The target was a DUF4398 domain-containing protein from Gammaproteobacteria.

Target sequence: MKISNHHDPLRIMTRVGLGGIAGMALFMTGCASMPPPTEQIAVSKATVTRAASVGGNEYAPVELKSATEKMNAAEQAMADEDYVKAQRLAEQAQADATLAETKAALAKAQLAVRNAEESNRVLRQELDRTAP

Starting minibinder: PFNPEEMIREVIAILKQLQDDLIYVLRNPGPNSPPDLAFIKERLRELEDIVKERVPDHPSADLVIRIIRQAIAV

The two are predicted to dock like this:
Amino acid sequence: MKISNHHDPLRIMTRVGLGGIAGMALFMTGCASMPPPTEQIAVSKATVTRAASVGGNEYAPVELKSATEKMNAAEQAMADEDYVKAQRLAEQAQADATLAETKAALAKAQLAVRNAEESNRVLRQELDRTAP
Amino acid sequence: PFNPEEMIREVIAILKQLQDDLIYVLRNPGPNSPPDLAFIKERLRELEDIVKERVPDHPSADLVIRIIRQAIAV
């Protein structure tokens, strides 16, 4: 029934995945003399910031705390010029932040459903009060 | 002749249906961004305009507008 897969990796992962797989292979083979992973750091930092801004502190505090701690450690590894460690921690921070975002989105959707159900109850009562 | 009570009842019935559609969309998220949420929100904005234009002084209008705006904010 749920056959929609060419990208779950379905998230356009087939194309991004092909390019990403090739890119990851290149980075994996060069880890000993890796350049500073400034792009990964920036993406991870933005993801952590976004997770906090969409309610991760309220709805996914464990995951957001983990993401923030890993992000801080990644920045420390950048300062120590340990770029393999910095990349690894930044990737982990991004994954935790993405999870926090997803949990916050789910919690907000569940709250919105409960609010809509209550509003419909109120509207039904209003219909009954205004019936001819 | 124009009957505000009939209009507000029709608006409430439509709003209730849009809320049911919203609940369905929220309970059935897909991997692709659903255009159904945007469609529902646009219908809600149109409904808000009708209330403001045709029955702004009806006692139920404020309640209806608040519920519409809550649904749009989803």

None of these binders was made or tested, and all structures and binding effects are predictions.

The first step introduced Q19->L and R27->M into the binder's helix 1. Q19 had rested against target A116 and N120, while R27 had touched target V113 and formed a salt bridge with E117. With these substitutions, the predicted interaction was severely undermined. No reliable pose emerged, so the loss of the amide and the charge was only a plausible cause.

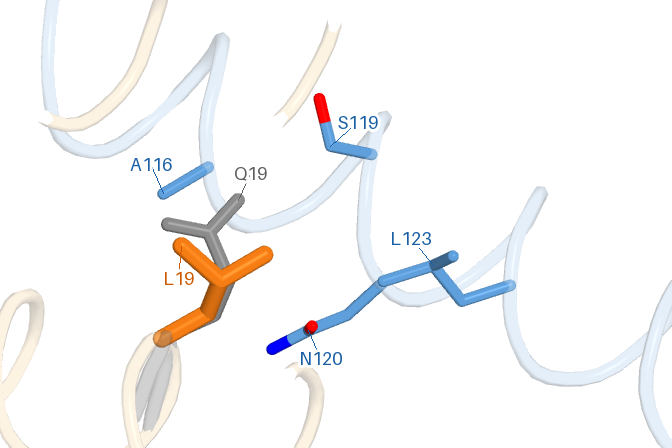
Q19->L overlaid on the earlier pose, with the old side chain gray, the new one orange and target A116, S119, N120 and L123 blue. Dashes in these pictures mark polar contacts in a single prediction; some don't hold up in repeat predictions, and the text doesn't count them.

The next step combined I12->Y, L26->W, R27->Y and V74->Y. I12 had contacted target L123, E126 and L127, while L26, R27 and the terminal V74 had together covered target A112 and V113. Placed in the starting design, these aromatics shifted predicted binding very unfavorably. The complex could not be modelled with confidence, perhaps because the rings crowded the interface.

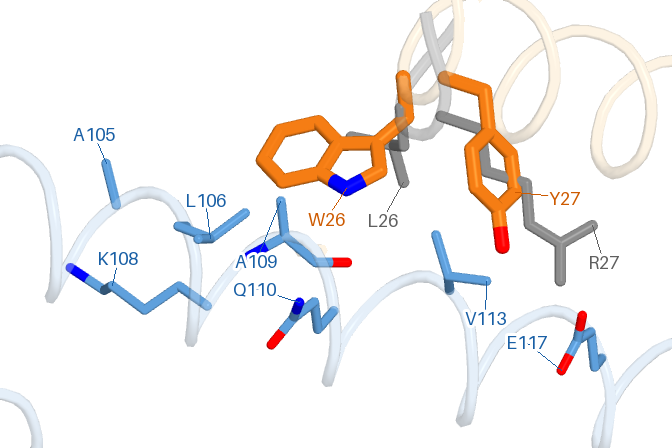
L26->W and R27->Y overlaid on the earlier pose, near target A109, Q110, V113 and E117.

R9->V, Q19->L, S60->Y and Q70->H followed. R9 had hydrogen-bonded to the backbone of target T130, and S60 and Q70, in helix 3, to target E126 and S119 respectively. Checked in silico, this looked like a major downgrade. No dependable pose remained, possibly because polar anchors had been replaced on both helices.

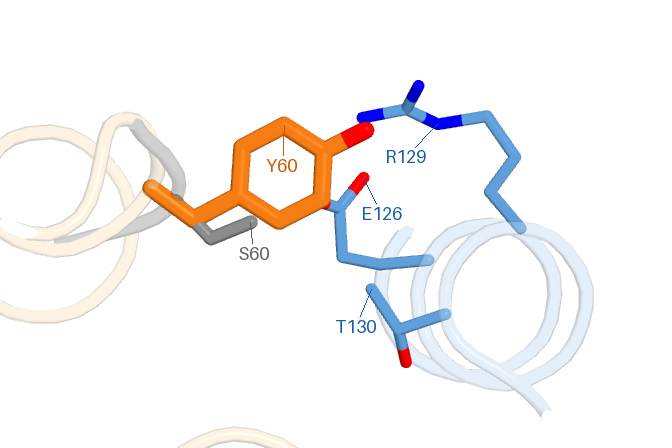
S60->Y overlaid on the earlier pose, near target E126, R129 and T130.

V11->Q and D20->E altered helix 1, where V11 had made no steady target contact and D20 had hydrogen-bonded to target N120. The pair was predicted to improve binding and became the current lead. Q11 also lacked steady contact, and E20 only grazed N120. Elsewhere, R9 gained hydrogen bonds to target T130 and the L127 backbone, and the K16 backbone bonded to target N120. The substituted residues' own contacts did not explain the gain, which may have been indirect.

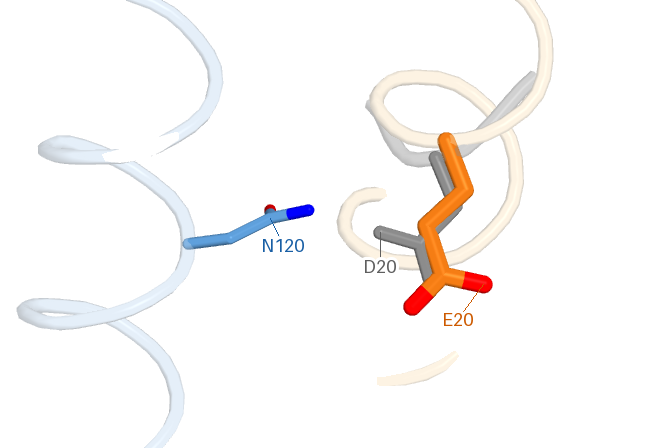
D20->E beside target N120.

L26->F and I67->F enlarged residues that had lain against target A112 and V113, and S119 and L123, respectively. For this binder, the substitutions hindered predicted binding. The pose changed, with F26 on target L106 and Q110, and F67 on target L99, T102, K103 and L106. The rings may have fitted the original site poorly.

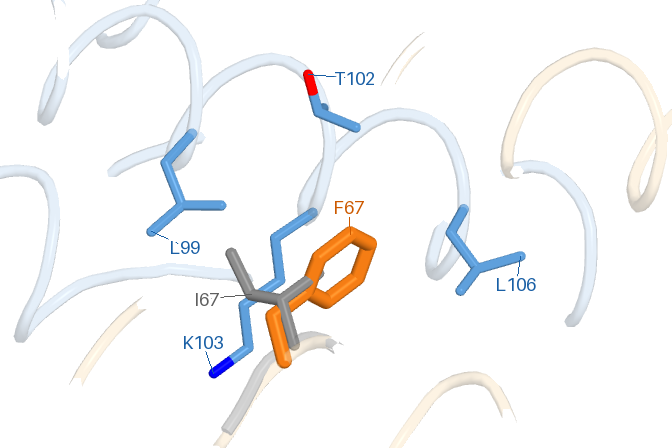
I67->F near target L99, T102, K103 and L106, with the old binder overlaid on the new pose.

Next came E5->D, R9->H, I12->E and L26->N. E5 had skimmed target T130, R9 and I12 had shared target L127, and L26 had covered target A112 and V113. Against the current lead, the computed result was far worse, with no trustworthy pose. Polar side chains probably made poor partners for these nonpolar patches.

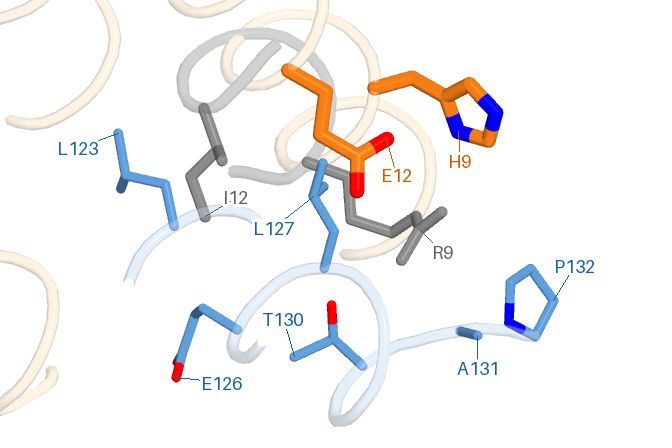
I12->E and R9->H overlaid on the earlier pose, near target L123, E126, L127 and T130.

E20->S and R27->T shortened the residues that had grazed target N120 and paired with target E117. Owing to these substitutions, the modelled interaction was greatly weakened. S20 and T27 scarcely reached target N120 and V113, the pose shifted, and R9, K16 and Q70 lost hydrogen bonds. The missing salt bridge may have helped hold the binder in register.

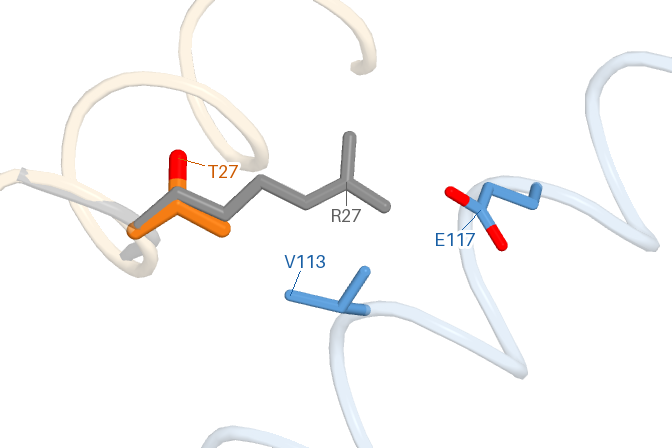
R27->T beside target V113 and E117.

L15->R and L26->E placed charges where leucines had met target L123, and A112 and V113. In the current lead, they moved predicted binding sharply for the worse. No convincing pose was found, consistent with the cost of burying charge against hydrocarbon.

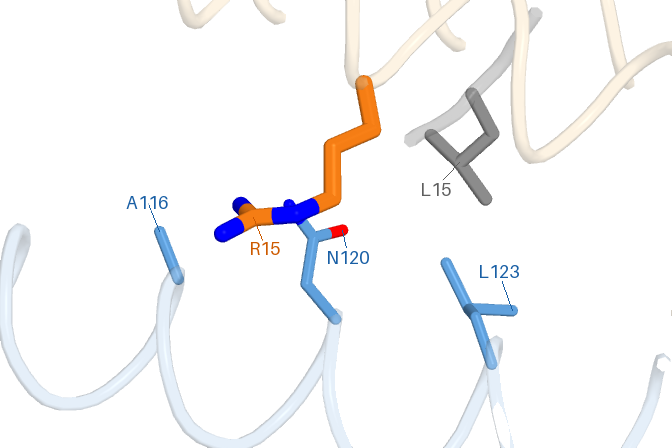
L15->R overlaid on the earlier pose, near target A116, N120 and L123.

Another step joined Q19->M, L26->Y, R27->Y and I67->H. Q19 had faced target A116 and N120, L26 and R27 target V113, and I67 target S119 and L123. In silico, this appeared to be a downgrade. M19 added contact with target S119, Y26 reached target A109, and H67 hydrogen-bonded to S119 but left L123. These gains apparently did not repay the loss of the R27 salt bridge and the K16 and Q70 hydrogen bonds.

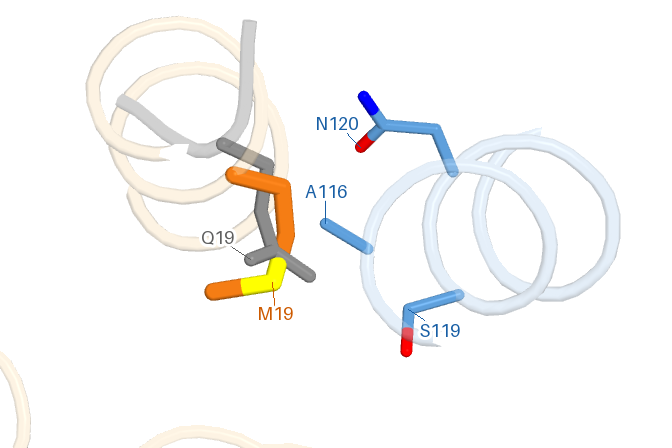
Q19->M beside target A116, S119 and N120.

R9->G and I12->L changed the arginine bonded to target L127 and T130 and the isoleucine against target L123, E126 and L127. The pair was expected to weaken binding. G9 hardly met L127, L12 lost L123, and K16 lost its hold on target N120 and L123. Glycine, lacking a side chain and favoring helices poorly, may have loosened this end.

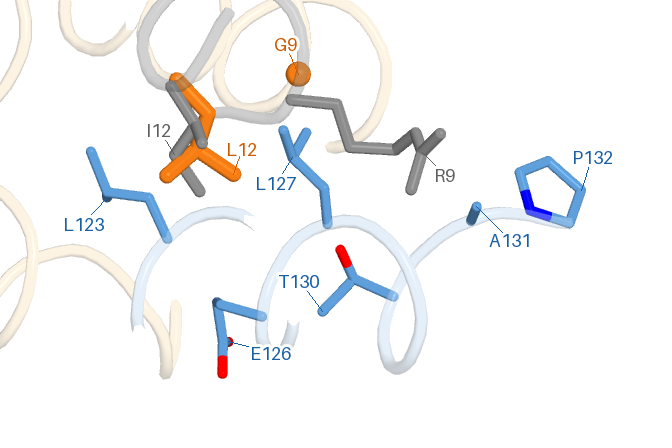
I12->L and R9->G near target L123, E126, L127 and T130.

E5->T, I12->M, K16->I and E20->D came together in helix 1. E5 and E20 had brushed target T130 and N120, I12 had met target L123, E126 and L127, and K16 had lain along target N120, L123 and L127. The combination helped predicted binding and became the current lead. T5 and M12 kept their predecessors' contacts, and I16 packed against target N120, L123 and R124. D20 hydrogen-bonded to N120 and formed a salt bridge with R124. The starting design's D20 had lacked that bridge, so removing the nearby lysine's positive charge plausibly let R124 approach.

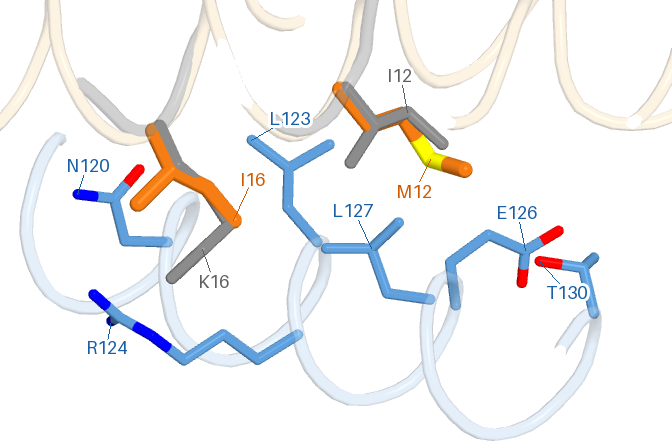
K16->I and I12->M near target N120, L123, R124, E126 and L127.

R9->V, L15->H, R27->V and V74->A spanned the interface, at residues whose target partners had included T130, L123, E117 and A112 respectively. Relative to the current lead, the prediction was far worse. The binder could not be placed reliably, probably because both ends had been trimmed and the middle made more polar.

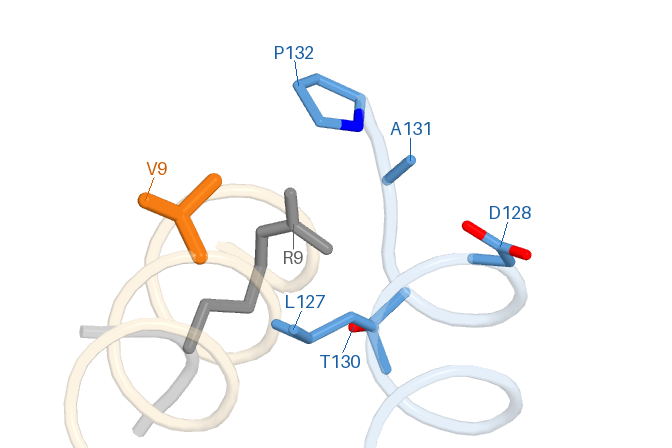
R9->V overlaid on the earlier pose, near target L127, T130 and A131.

R9->K, L15->I, Q19->L and L63->Y followed. R9 had held target L127, T130 and A131, L15 had touched target L123, Q19 had bonded to target N120, and L63 had met target V122 and E126. With these changes, the predicted interaction was strongly undermined. I15 kept L123 and K9 bonded to the T130 backbone, but the hydrogen bonds to L127 and N120 vanished, as did that between Q70 and target S119. Y63 retained only V122. Packing seemingly could not replace this polar network.

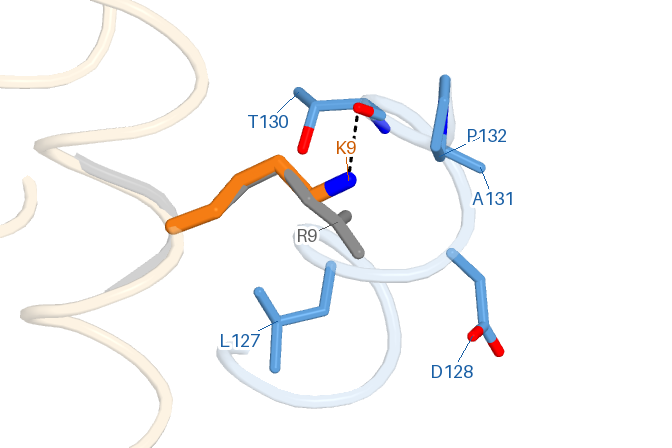
R9->K near target L127, T130 and A131.

The next step made R9->S, D20->H, I23->R and S60->R. R9 had gripped target L127 and T130, D20 target N120 and R124, I23 target V113, A116 and E117, and S60 target E126. By computation, it looked like a downgrade. R23 and R60 formed salt bridges with E117 and E126, though R60 also approached the like-charged target R129. S9 and H20 made only glancing contact, and their lost bonds probably outweighed the new ones.

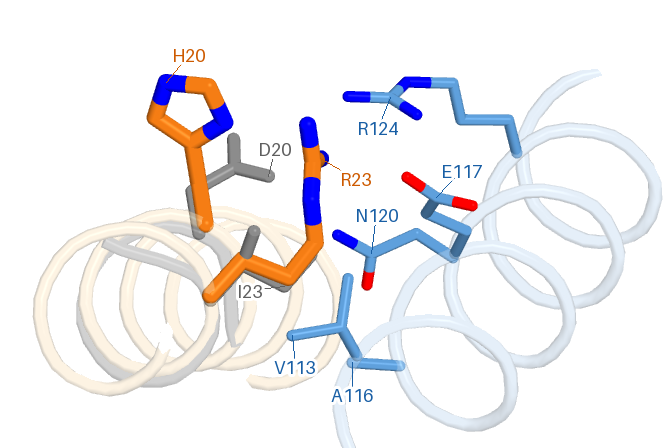
I23->R and D20->H near target V113, A116, E117, N120 and R124.

I8->M, Q19->N, R27->K and P35->D were then combined. I8 and P35, the latter in helix 2, had lacked steady target contact, whereas Q19 had bonded to target N120 and R27 to target E117. The set was expected to leave binding about as it was, and the current lead stayed. M8 and D35 remained outside the interface, and N19 and K27 preserved the old contacts, suggesting that the amide and the charge mattered more than exact shape.

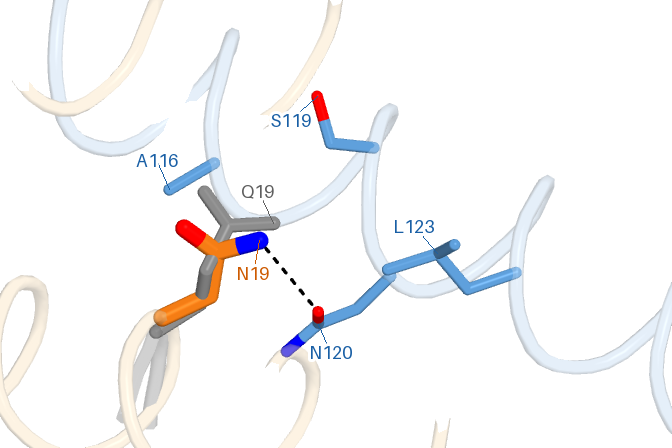
Q19->N beside target A116, S119, N120 and L123.

I16->L and R27->Y replaced the isoleucine against target N120, L123 and R124 and the arginine paired with target E117. Together they hindered modelled binding. L16 kept the same packing partners and Y27 touched target V113, but the salt bridges to E117 and R124 disappeared, and I23 lost E117. Lost charge pairing was the likely cause, though neither substitution was examined alone.

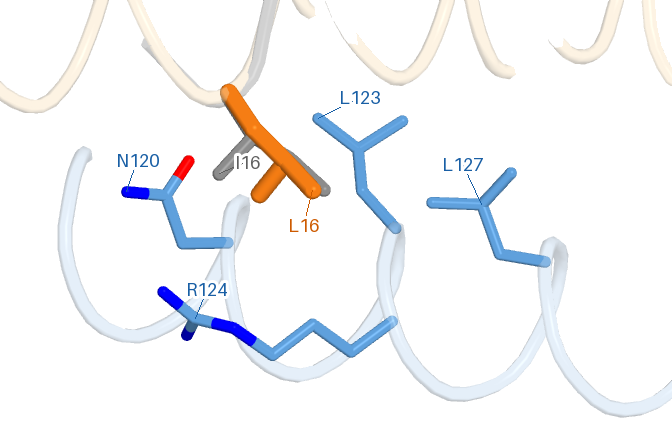
I16->L beside target N120, L123, R124 and L127.

The best design overall carried E5->T, V11->Q, I12->M and K16->I, with D20 restored. It was predicted to bind far better than the start, through a confidently modelled interface.

Final sequence: PFNPTEMIREQMAILIQLQDDLIYVLRNPGPNSPPDLAFIKERLRELEDIVKERVPDHPSADLVIRIIRQAIAV

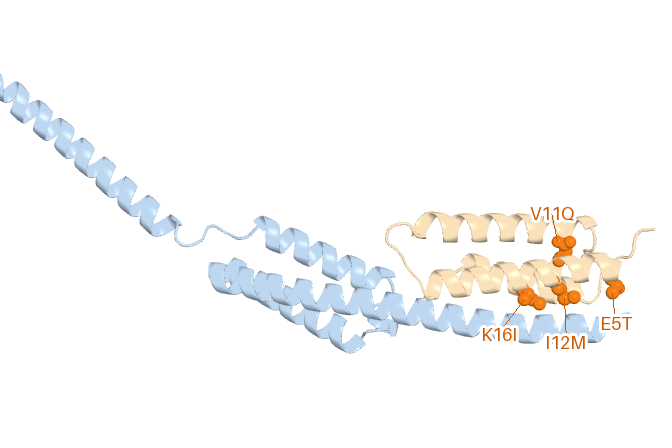
The final complex, with the target pale blue, the binder pale orange and side chains that differ from the start as orange spheres.

The predictions favored a binder that laid helices 1 and 3 along the target helix, with flexible or aliphatic side chains on its nonpolar surface. M12, L15, I16 and I67 surrounded target L123, L63 covered target V122, and I23, L26 and V74 covered target A112, V113 and A116. Around these, they favored arginine at position 9 for target L127 and T130, an amide at 19 for target N120, and arginine or lysine at 27 for target E117. Aspartate at 20, beside a nonpolar residue at 16, suited target R124, while S60 and Q70 supplied hydrogen bonds to target E126 and S119.

They disfavored designs that replaced R9, removed the positive charge at 27, made 19 nonpolar, put polar residues at 12, 15 or 26, or put rings at 26, 63 or 67. Because substitutions always came in groups, each of these preferences remained an inference.